# Designing a minibinder for Recombinase NinB

The target is Recombinase NinB.

Target sequence: MKVQITSNVINGNLKRNRSEILETIKSFEGRDVLITFEKPKKKRSNNQNSYYWGIIVPITKQAIKIEWGEVWSSEKVHDFYKMQFNTIEIVNEKTGEVINVPKSTTENTTTDQEKYHSQIREFLKEWFNVEVPLPNEDLTLNL

Starting binder sequence: MEEREREERGERIAEKLIRKAKKAKTIEELIRLAYIPLFIENLRSDQLSRIAEELRKKKREIASKERRSGGGGFSTKALILEALIDRLLSSAAR

This is the structural model for those sequences.
Amino acid sequence: MKVQITSNVINGNLKRNRSEILETIKSFEGRDVLITFEKPKKKRSNNQNSYYWGIIVPITKQAIKIEWGEVWSSEKVHDFYKMQFNTIEIVNEKTGEVINVPKSTTENTTTDQEKYHSQIREFLKEWFNVEVPLPNEDLTLNL
Amino acid sequence: MEEREREERGERIAEKLIRKAKKAKTIEELIRLAYIPLFIENLRSDQLSRIAEELRKKKREIASKERRSGGGGFSTKALILEALIDRLLSSAAR
């Protein structure tokens, strides 16, 4: 059983989420535990999320309508990209069957999310010859 | 007129998928290609079958090369791809 709790250290003490930490410690009463301290990885940013839903997805929907003659919802586009570029393998222990399932992007790190977006930009270029603006494109507009 | 245009789009999609499958170098590339026709609504049964057949042909070719290179046992990616190919063939049968 593995539990991860984010906190901060002030004067040698864990402050944030302290009650959850203490309850977790209590739940392991009588058992040996491995405790890992590491810097939390930065979660995807609001800018990355806005870029995905505000630029990538709408451009994809338009490209699919033009080139494939189909009208896809934003949800279908999202599922389509997750199945290709953001998956996890699941093994059925009884049959040995292995499948890919889409993994939620909400827990991606900023690095994972940029890799995901980069793969999608390459897909759009290869399949639709579309160049998608980079997330920092608005910096050039102020020049 | 609509039917002809829809049929032409489906054929272009199938031909592009087949060309990309022929150029694929890894099972992972084939897995990504296999998902595309599963999401497209306007592919005919014969187009789905042709895509699935090329994916399977290329899967066998890549797997054979990996075994000759001293690669380990059965790849989980190969199992995933075979399941996707079966889904494409099931869709074509309907």

Every structure and binding effect described here is computed rather than measured.

## 1. Position 41

The starting design is the first template, the best design so far, on which each mutant is built. What does swapping E to Q at position 41, in a binder loop, do?

Prediction: The mutant ranks about the same, and the template stays. Binder E41 forms a salt bridge with target K76 but also lies near the negative target E70. Glutamine keeps the backbone hydrogen bond to E70 while removing both the attraction and the repulsion, which may cancel out.

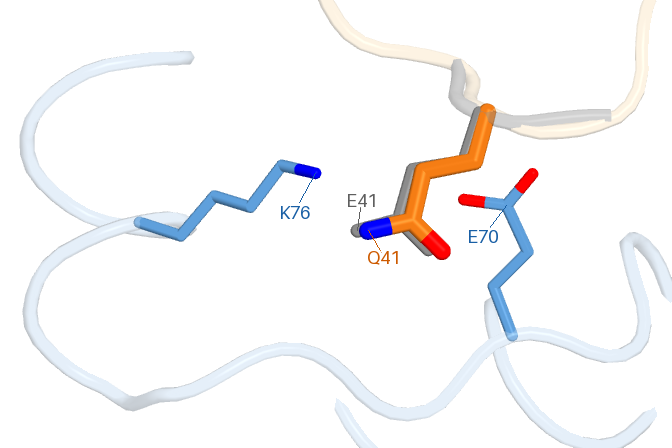
E to Q at position 41 beside target E70 and K76, with the old side chain gray, the new one orange and target residues blue. These views use one predicted model apiece and draw its polar contacts as dashes; the text goes by what most predictions agree on, which may be fewer bonds.

## 2. Position 42

How does the same loop respond to N to I at position 42?

Prediction: The ranking is essentially unchanged, so N42 stays. Isoleucine keeps the backbone hydrogen bond to target E70 and exchanges asparagine's side-chain bond to it for contact with target W68, apparently an even trade.

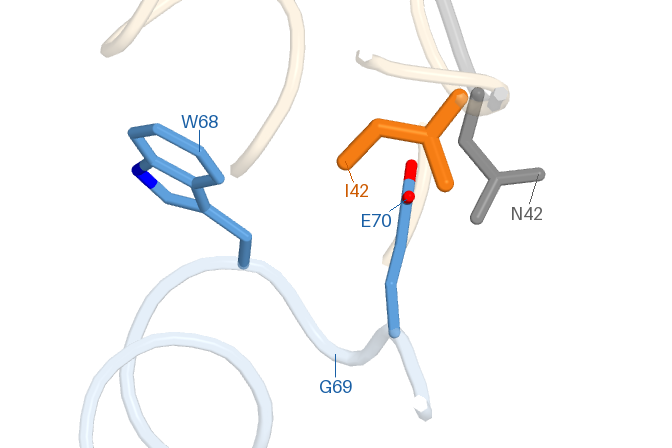
N to I at position 42, with target W68, G69 and E70.

## 3. Position 13

What follows from I to T at position 13, in the binder's first helix?

Prediction: It ranks level with the template and is not kept. Binder I13 rests against target W68, which the smaller, more polar threonine hardly reaches. This particular contact seems dispensable when the rest of the interface is intact.

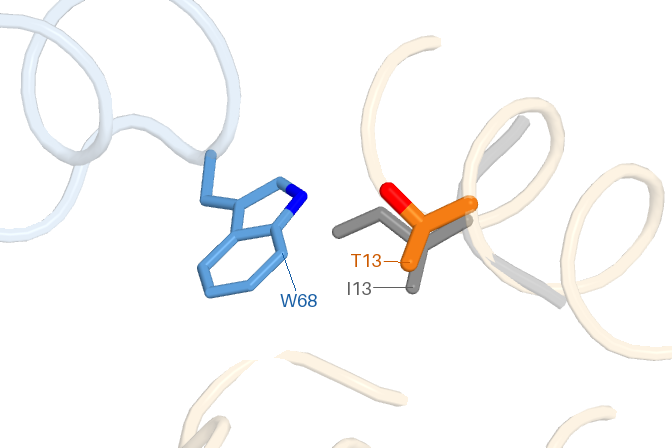
I to T at position 13, with target W68.

## 4. Positions 13, 16, 36 and 39

How does a mutant fare with I to W at position 13 and K to V at position 16 in the first helix, plus I to R at position 36 and F to I at position 39 in the second?

Prediction: It ranks far worse and is dropped. No reliable binding pose emerges, so its new contacts are unknown. In the template, binder I36 sits among target W68, F80, F123 and W127. A charged arginine plausibly fits that hydrophobic site badly, but any of the swaps could contribute.

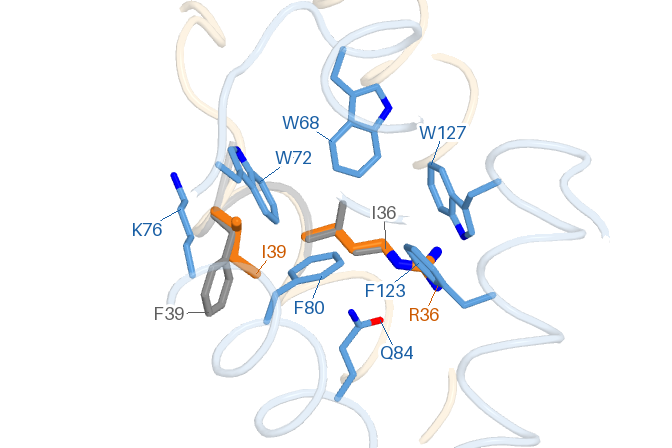
F to I at position 39 and I to R at position 36, overlaid on the template's pose, with target W68, W72, K76, F80, Q84, F123 and W127.

## 5. Positions 20, 39, 42 and 76

What about K to M at position 20, F to L at position 39, N to H at position 42 and T to Y at position 76?

Prediction: The set is computed to be strongly unfavorable and is discarded. Binder M20 loses the salt bridge to target E126, and binder L39 no longer reaches target D79 or M83. Binder H42 gives up the backbone hydrogen bond to target E70, while Y76, in the binder's fourth helix, loses the hydrogen bond to target E89. A new salt bridge from binder K16 to target E126 apparently cannot offset such scattered losses.

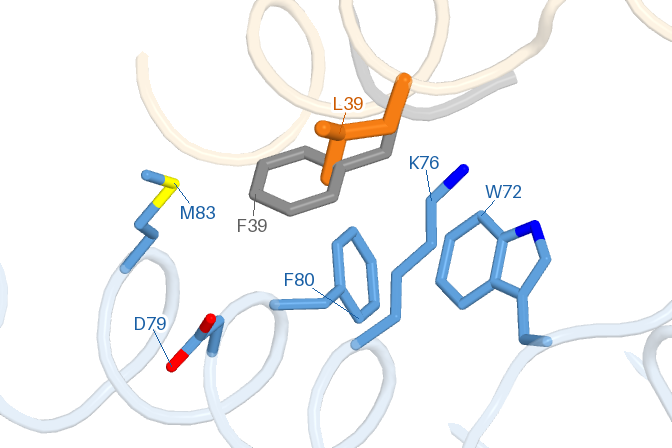
F to L at position 39, with target W72, K76, D79, F80 and M83.

## 6. Positions 32, 40, 80 and 86

Where does a mutant land with R to G at position 32, I to L at position 40, I to S at position 80 and D to N at position 86?

Prediction: It ranks about even, and the template stays. Binder G32 loses arginine's hold on target Q84 and F85, and binder S80 only grazes the target's strands. Meanwhile, binder L40 adds contact with target E70, and position 86 makes no lasting contact either way. The losses may be minor, or a gain may be masking them.

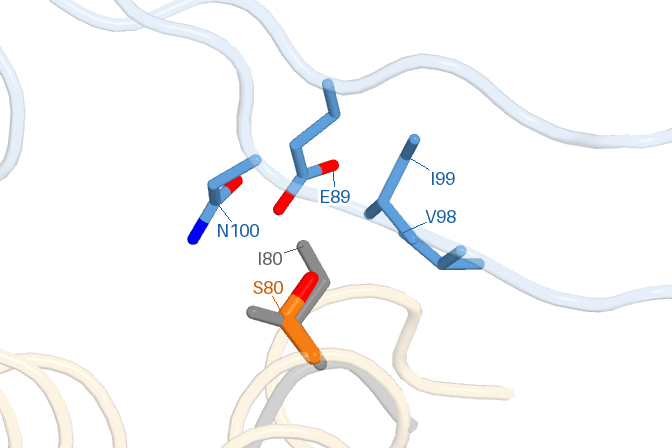
I to S at position 80, with target E89, V98, I99 and N100.

## 7. Positions 20, 40, 41 and 80

What is the combined effect of K to M at position 20, I to T at position 40, E to D at position 41 and I to M at position 80?

Prediction: The combination is computed to be neutral and is not adopted. Binder positions 20 and 41 lose their salt bridges to target E126 and K76. In possible compensation, binder K16 pairs with E126 and binder T40 hydrogen-bonds to target E70. Methionine at position 80 preserves most of isoleucine's packing.

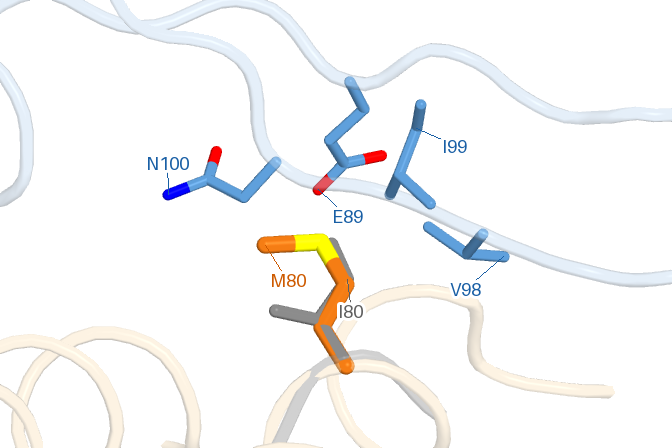
I to M at position 80, with target E89, V98, I99 and N100.

## 8. Position 17

How does the first helix take L to K at position 17?

Prediction: This mutant ranks far lower, so L17 stays. The leucine lies against target W127, and with lysine there the binder cannot be placed with confidence. A likely reason is that a nonpolar position now holds a charge, which could disturb the interface or the binder's own fold.

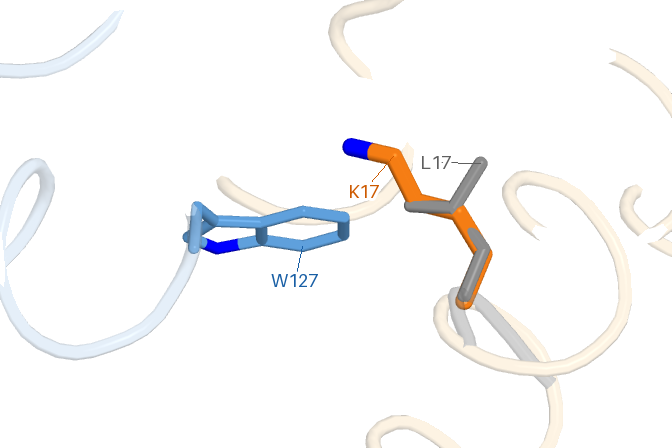
L to K at position 17, overlaid on the template's pose, with target W127.

## 9. Position 20

Does K to R at position 20, a turn further along, change anything?

Prediction: The ranking hardly moves, and K20 is retained. Arginine still lies against target W127 but lacks lysine's salt bridge to target E126. That suggests the bridge adds little, as is common for charge pairs exposed to water.

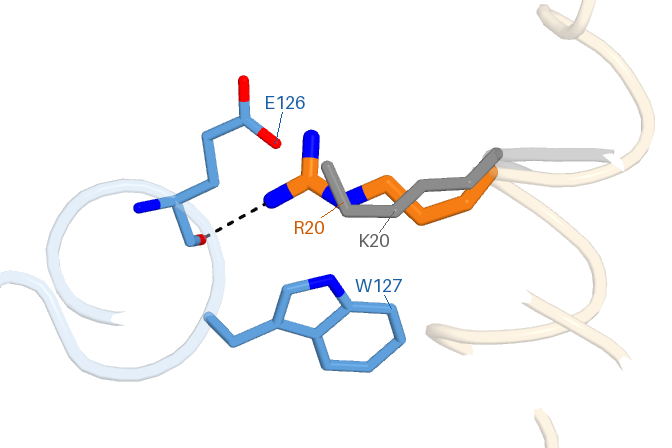
K to R at position 20, with target E126 and W127.

## 10. Position 16

And what of the same swap nearby, K to R at position 16?

Prediction: It too ranks alongside the template, which stays. Binder K16 hydrogen-bonds to the backbone of target E126, and arginine reaches the backbone of target W127 as well. Elsewhere, binder L33 gains contact with W127 while binder I36 loses target F123. An added hydrogen bond need not strengthen predicted binding.

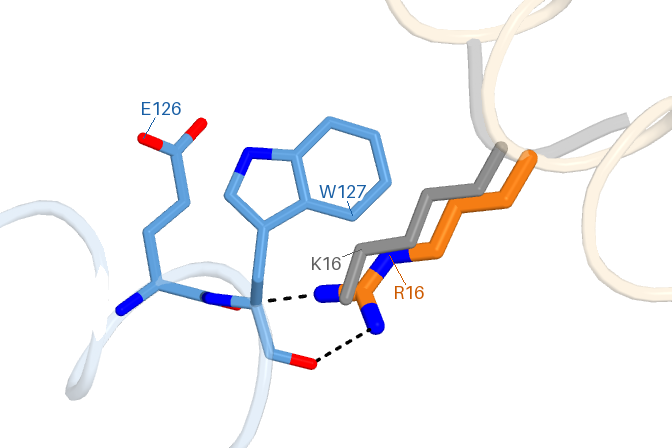
K to R at position 16, with target E126 and W127.

## 11. Position 36

What does I to S at position 36 do in the second helix?

Prediction: The swap is computed to be unfavorable, so I36 stays. Isoleucine nestles among target W68, F80, F123 and W127, whereas serine loses F123 and only brushes the others. A small polar side chain probably leaves this aromatic site underfilled.

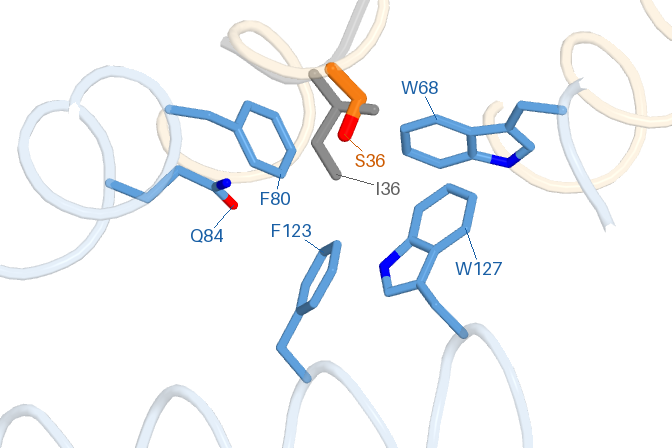
I to S at position 36, with target W68, F80, Q84, F123 and W127.

## 12. Position 39

How does F to L at position 39 fare on its own?

Prediction: It ranks worse, and F39 is retained. The binder's ring spans target W72, K76, D79, F80 and M83. Leucine keeps the backbone hydrogen bond to K76 but stops packing against K76 and D79. Being hydrophobic seems insufficient here, where a broad, flat ring covers more surface.

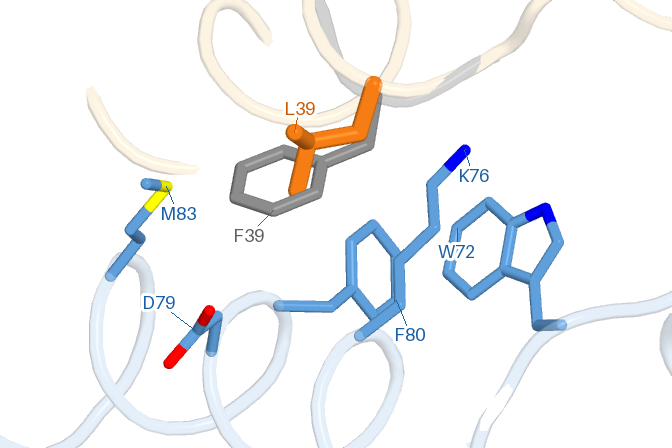
F to L at position 39, with target W72, K76, D79, F80 and M83.

## 13. Positions 13, 17, 39 and 42

What comes of I to T at position 13, L to F at position 17, F to I at position 39 and N to D at position 42?

Prediction: The mutant ranks far lower and is set aside. Its pose is too uncertain for contacts to explain the result. Binder T13 is tolerated alone, so suspicion falls on the other swaps or their combination. Positions 17 and 39 are already sensitive to single swaps, and binder D42 could bring another negative charge near target E70.

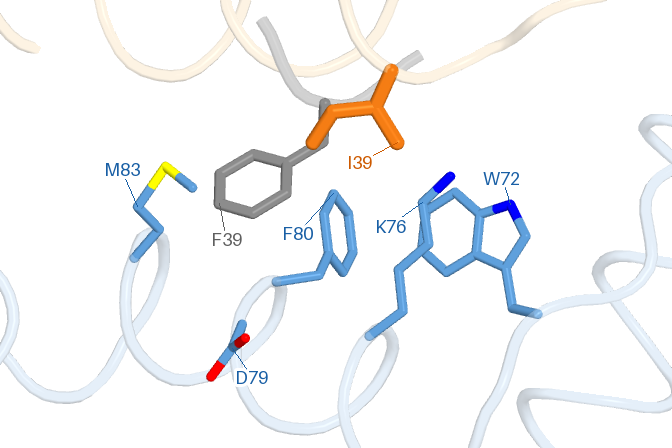
F to I at position 39, with target W72, K76, D79, F80 and M83.

## 14. Position 9

What happens with R to L at position 9, early in the first helix?

Prediction: No real change in rank follows, so R9 stays. Arginine lies along target W68 and G69, while the shorter leucine only skims them and target E67. This contact appears to contribute little.

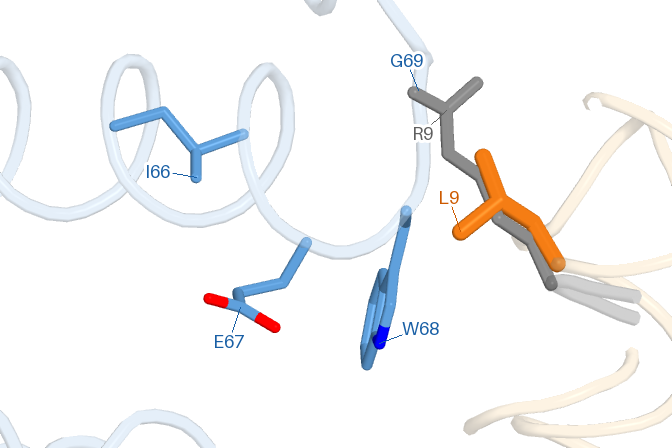
R to L at position 9, with target I66, E67, W68 and G69.

## 15. Position 40

How does I to L at position 40, in the binder loop, perform alone?

Prediction: It ranks higher and becomes the new template. Leucine keeps the contact with target W68 and adds target E70. Binder R32 also engages target Q84 more fully and binder L33 meets target W127, though binder I36 loses target F123. Leucine branches further from the backbone than isoleucine, which may let the loop and adjoining helix settle more snugly.

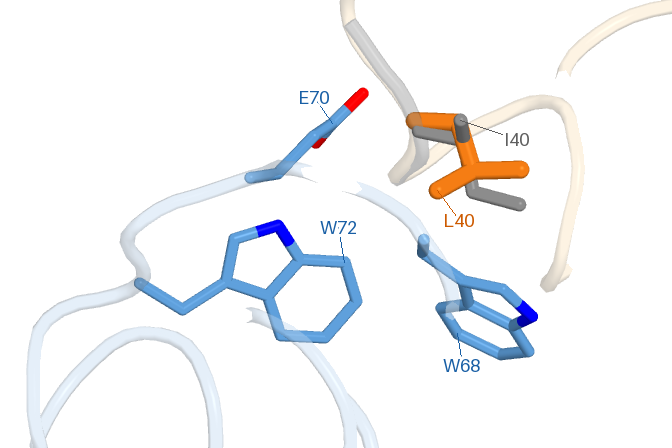
I to L at position 40, with target W68, E70 and W72.

## 16. Position 32

With L40 carried forward, what does R to Y at position 32 do in the second helix?

Prediction: The mutant ranks lower and is not kept. Tyrosine still touches target Q84 and bonds to it through the binder's backbone. Gone are arginine's side-chain hydrogen bond to the Q84 backbone and its packing against target F85. A rigid ring probably cannot follow the same path as the long, flexible arginine.

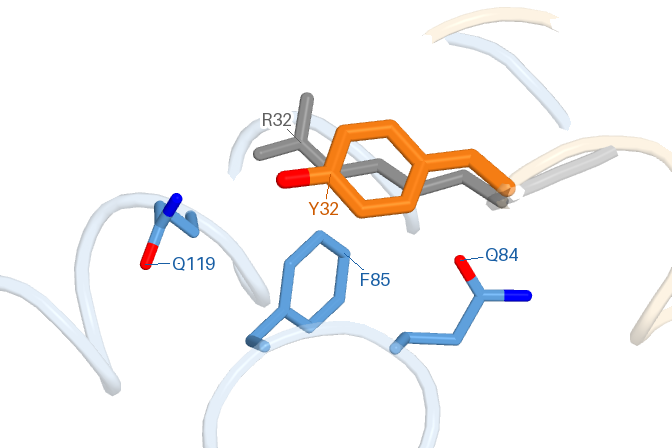
R to Y at position 32, with target Q84, F85 and Q119.

## 17. Position 32 again

What if the swap is instead R to G at position 32?

Prediction: This is also computed to be unfavorable, so R32 stays. Glycine scarcely meets target Q84, loses target F85 and tends to destabilize helices. Mutant 6 contains this swap together with L40, so its neutral result may reflect a loss and a gain cancelling, although its other swaps leave that uncertain.

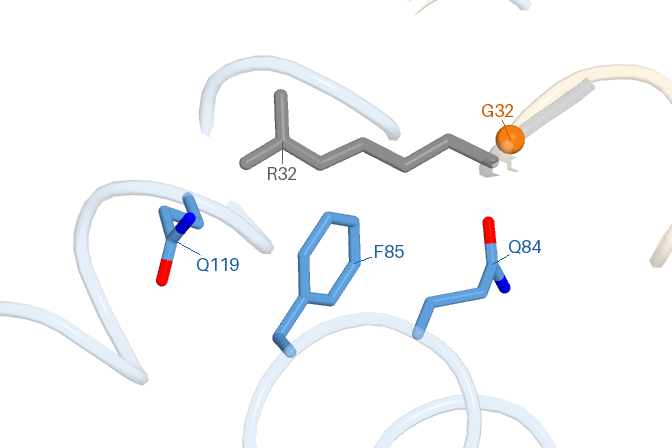
R to G at position 32, with target Q84, F85 and Q119.

## 18. Position 79

How does the fourth helix respond to L to R at position 79?

Prediction: The mutant ranks much like the template, which stays. Leucine's packing against target V98 gives way to a hydrogen bond with the backbone of target G96, and binder T76 loses its bond to target E89. This region seems to accept different contacts about equally.

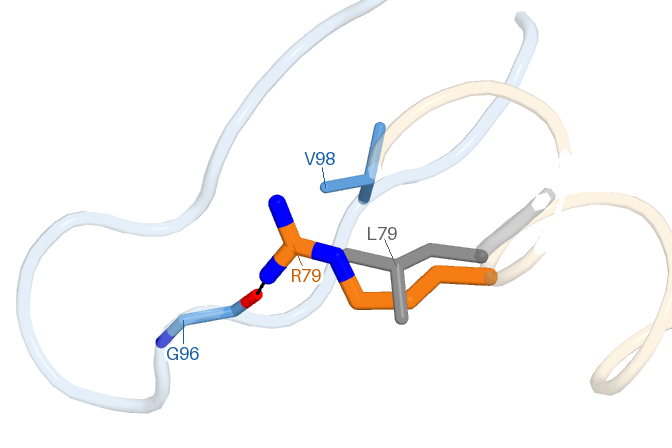
L to R at position 79, with target G96 and V98.

## 19. Positions 35, 41, 42 and 83

What results from Y to N at position 35, E to D at position 41, N to G at position 42 and A to T at position 83?

Prediction: The mutant ranks better, and all four swaps enter the template. Binder N35 replaces tyrosine's packing against target M83 with a hydrogen bond to that residue's backbone. Binder D41 keeps the salt bridge to target K76, and both it and binder G42 keep their backbone bonds to target E70. Binder T83 lightly brushes target V98 and I99. The new bond or glycine's freedom in the loop may help, but no swap can be credited alone.

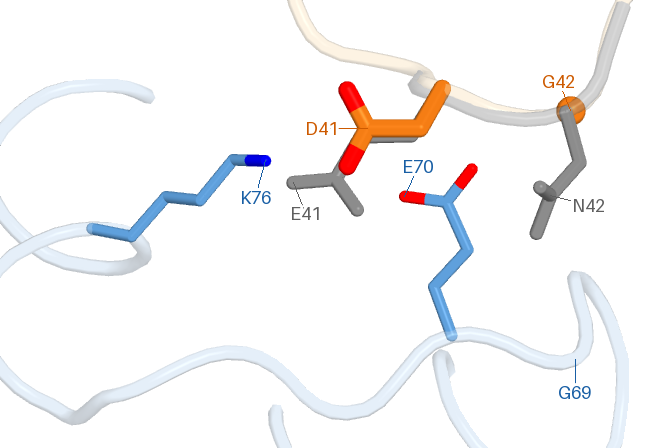
E to D at position 41 and N to G at position 42, with target G69, E70 and K76.

## What NinB wants from a binder

Mutant 19 is the best design overall, carrying N35, L40, D41, G42 and T83. It ranks far higher than the start, and its interface is predicted with confidence.

Final binder sequence: MEEREREERGERIAEKLIRKAKKAKTIEELIRLANIPLFLDGLRSDQLSRIAEELRKKKREIASKERRSGGGGFSTKALILETLIDRLLSSAAR

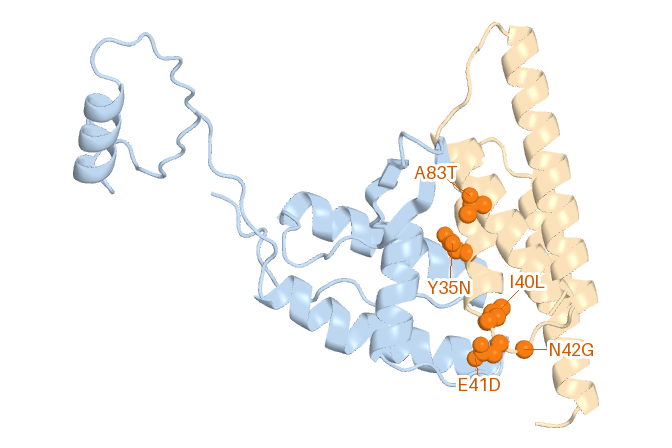
The final complex, with the target pale blue, the binder pale orange and side chains that differ from the start as orange spheres.

Above all, the predictions favor well-fitted hydrophobic side chains against the target's aromatic residues. Binder L17 meets target W127, binder I36 sits among target W68, F80 and W127, and binder F39 covers the patch around target W72, F80 and M83. At binder position 40, leucine is preferred to isoleucine against target W68 and E70.

Around this core, they favor arginine at binder position 32, reaching target Q84 and F85, and a loop whose backbone bonds to target E70. Binder N35, D41, G42 and T83 are supported only as a group. Binder positions 9, 13, 16, 20 and 79 each tolerate the single swap tried.

The predictions argue against lysine at binder position 17, a small polar residue at 36, an aliphatic replacement for the ring at 39, and tyrosine or glycine at 32.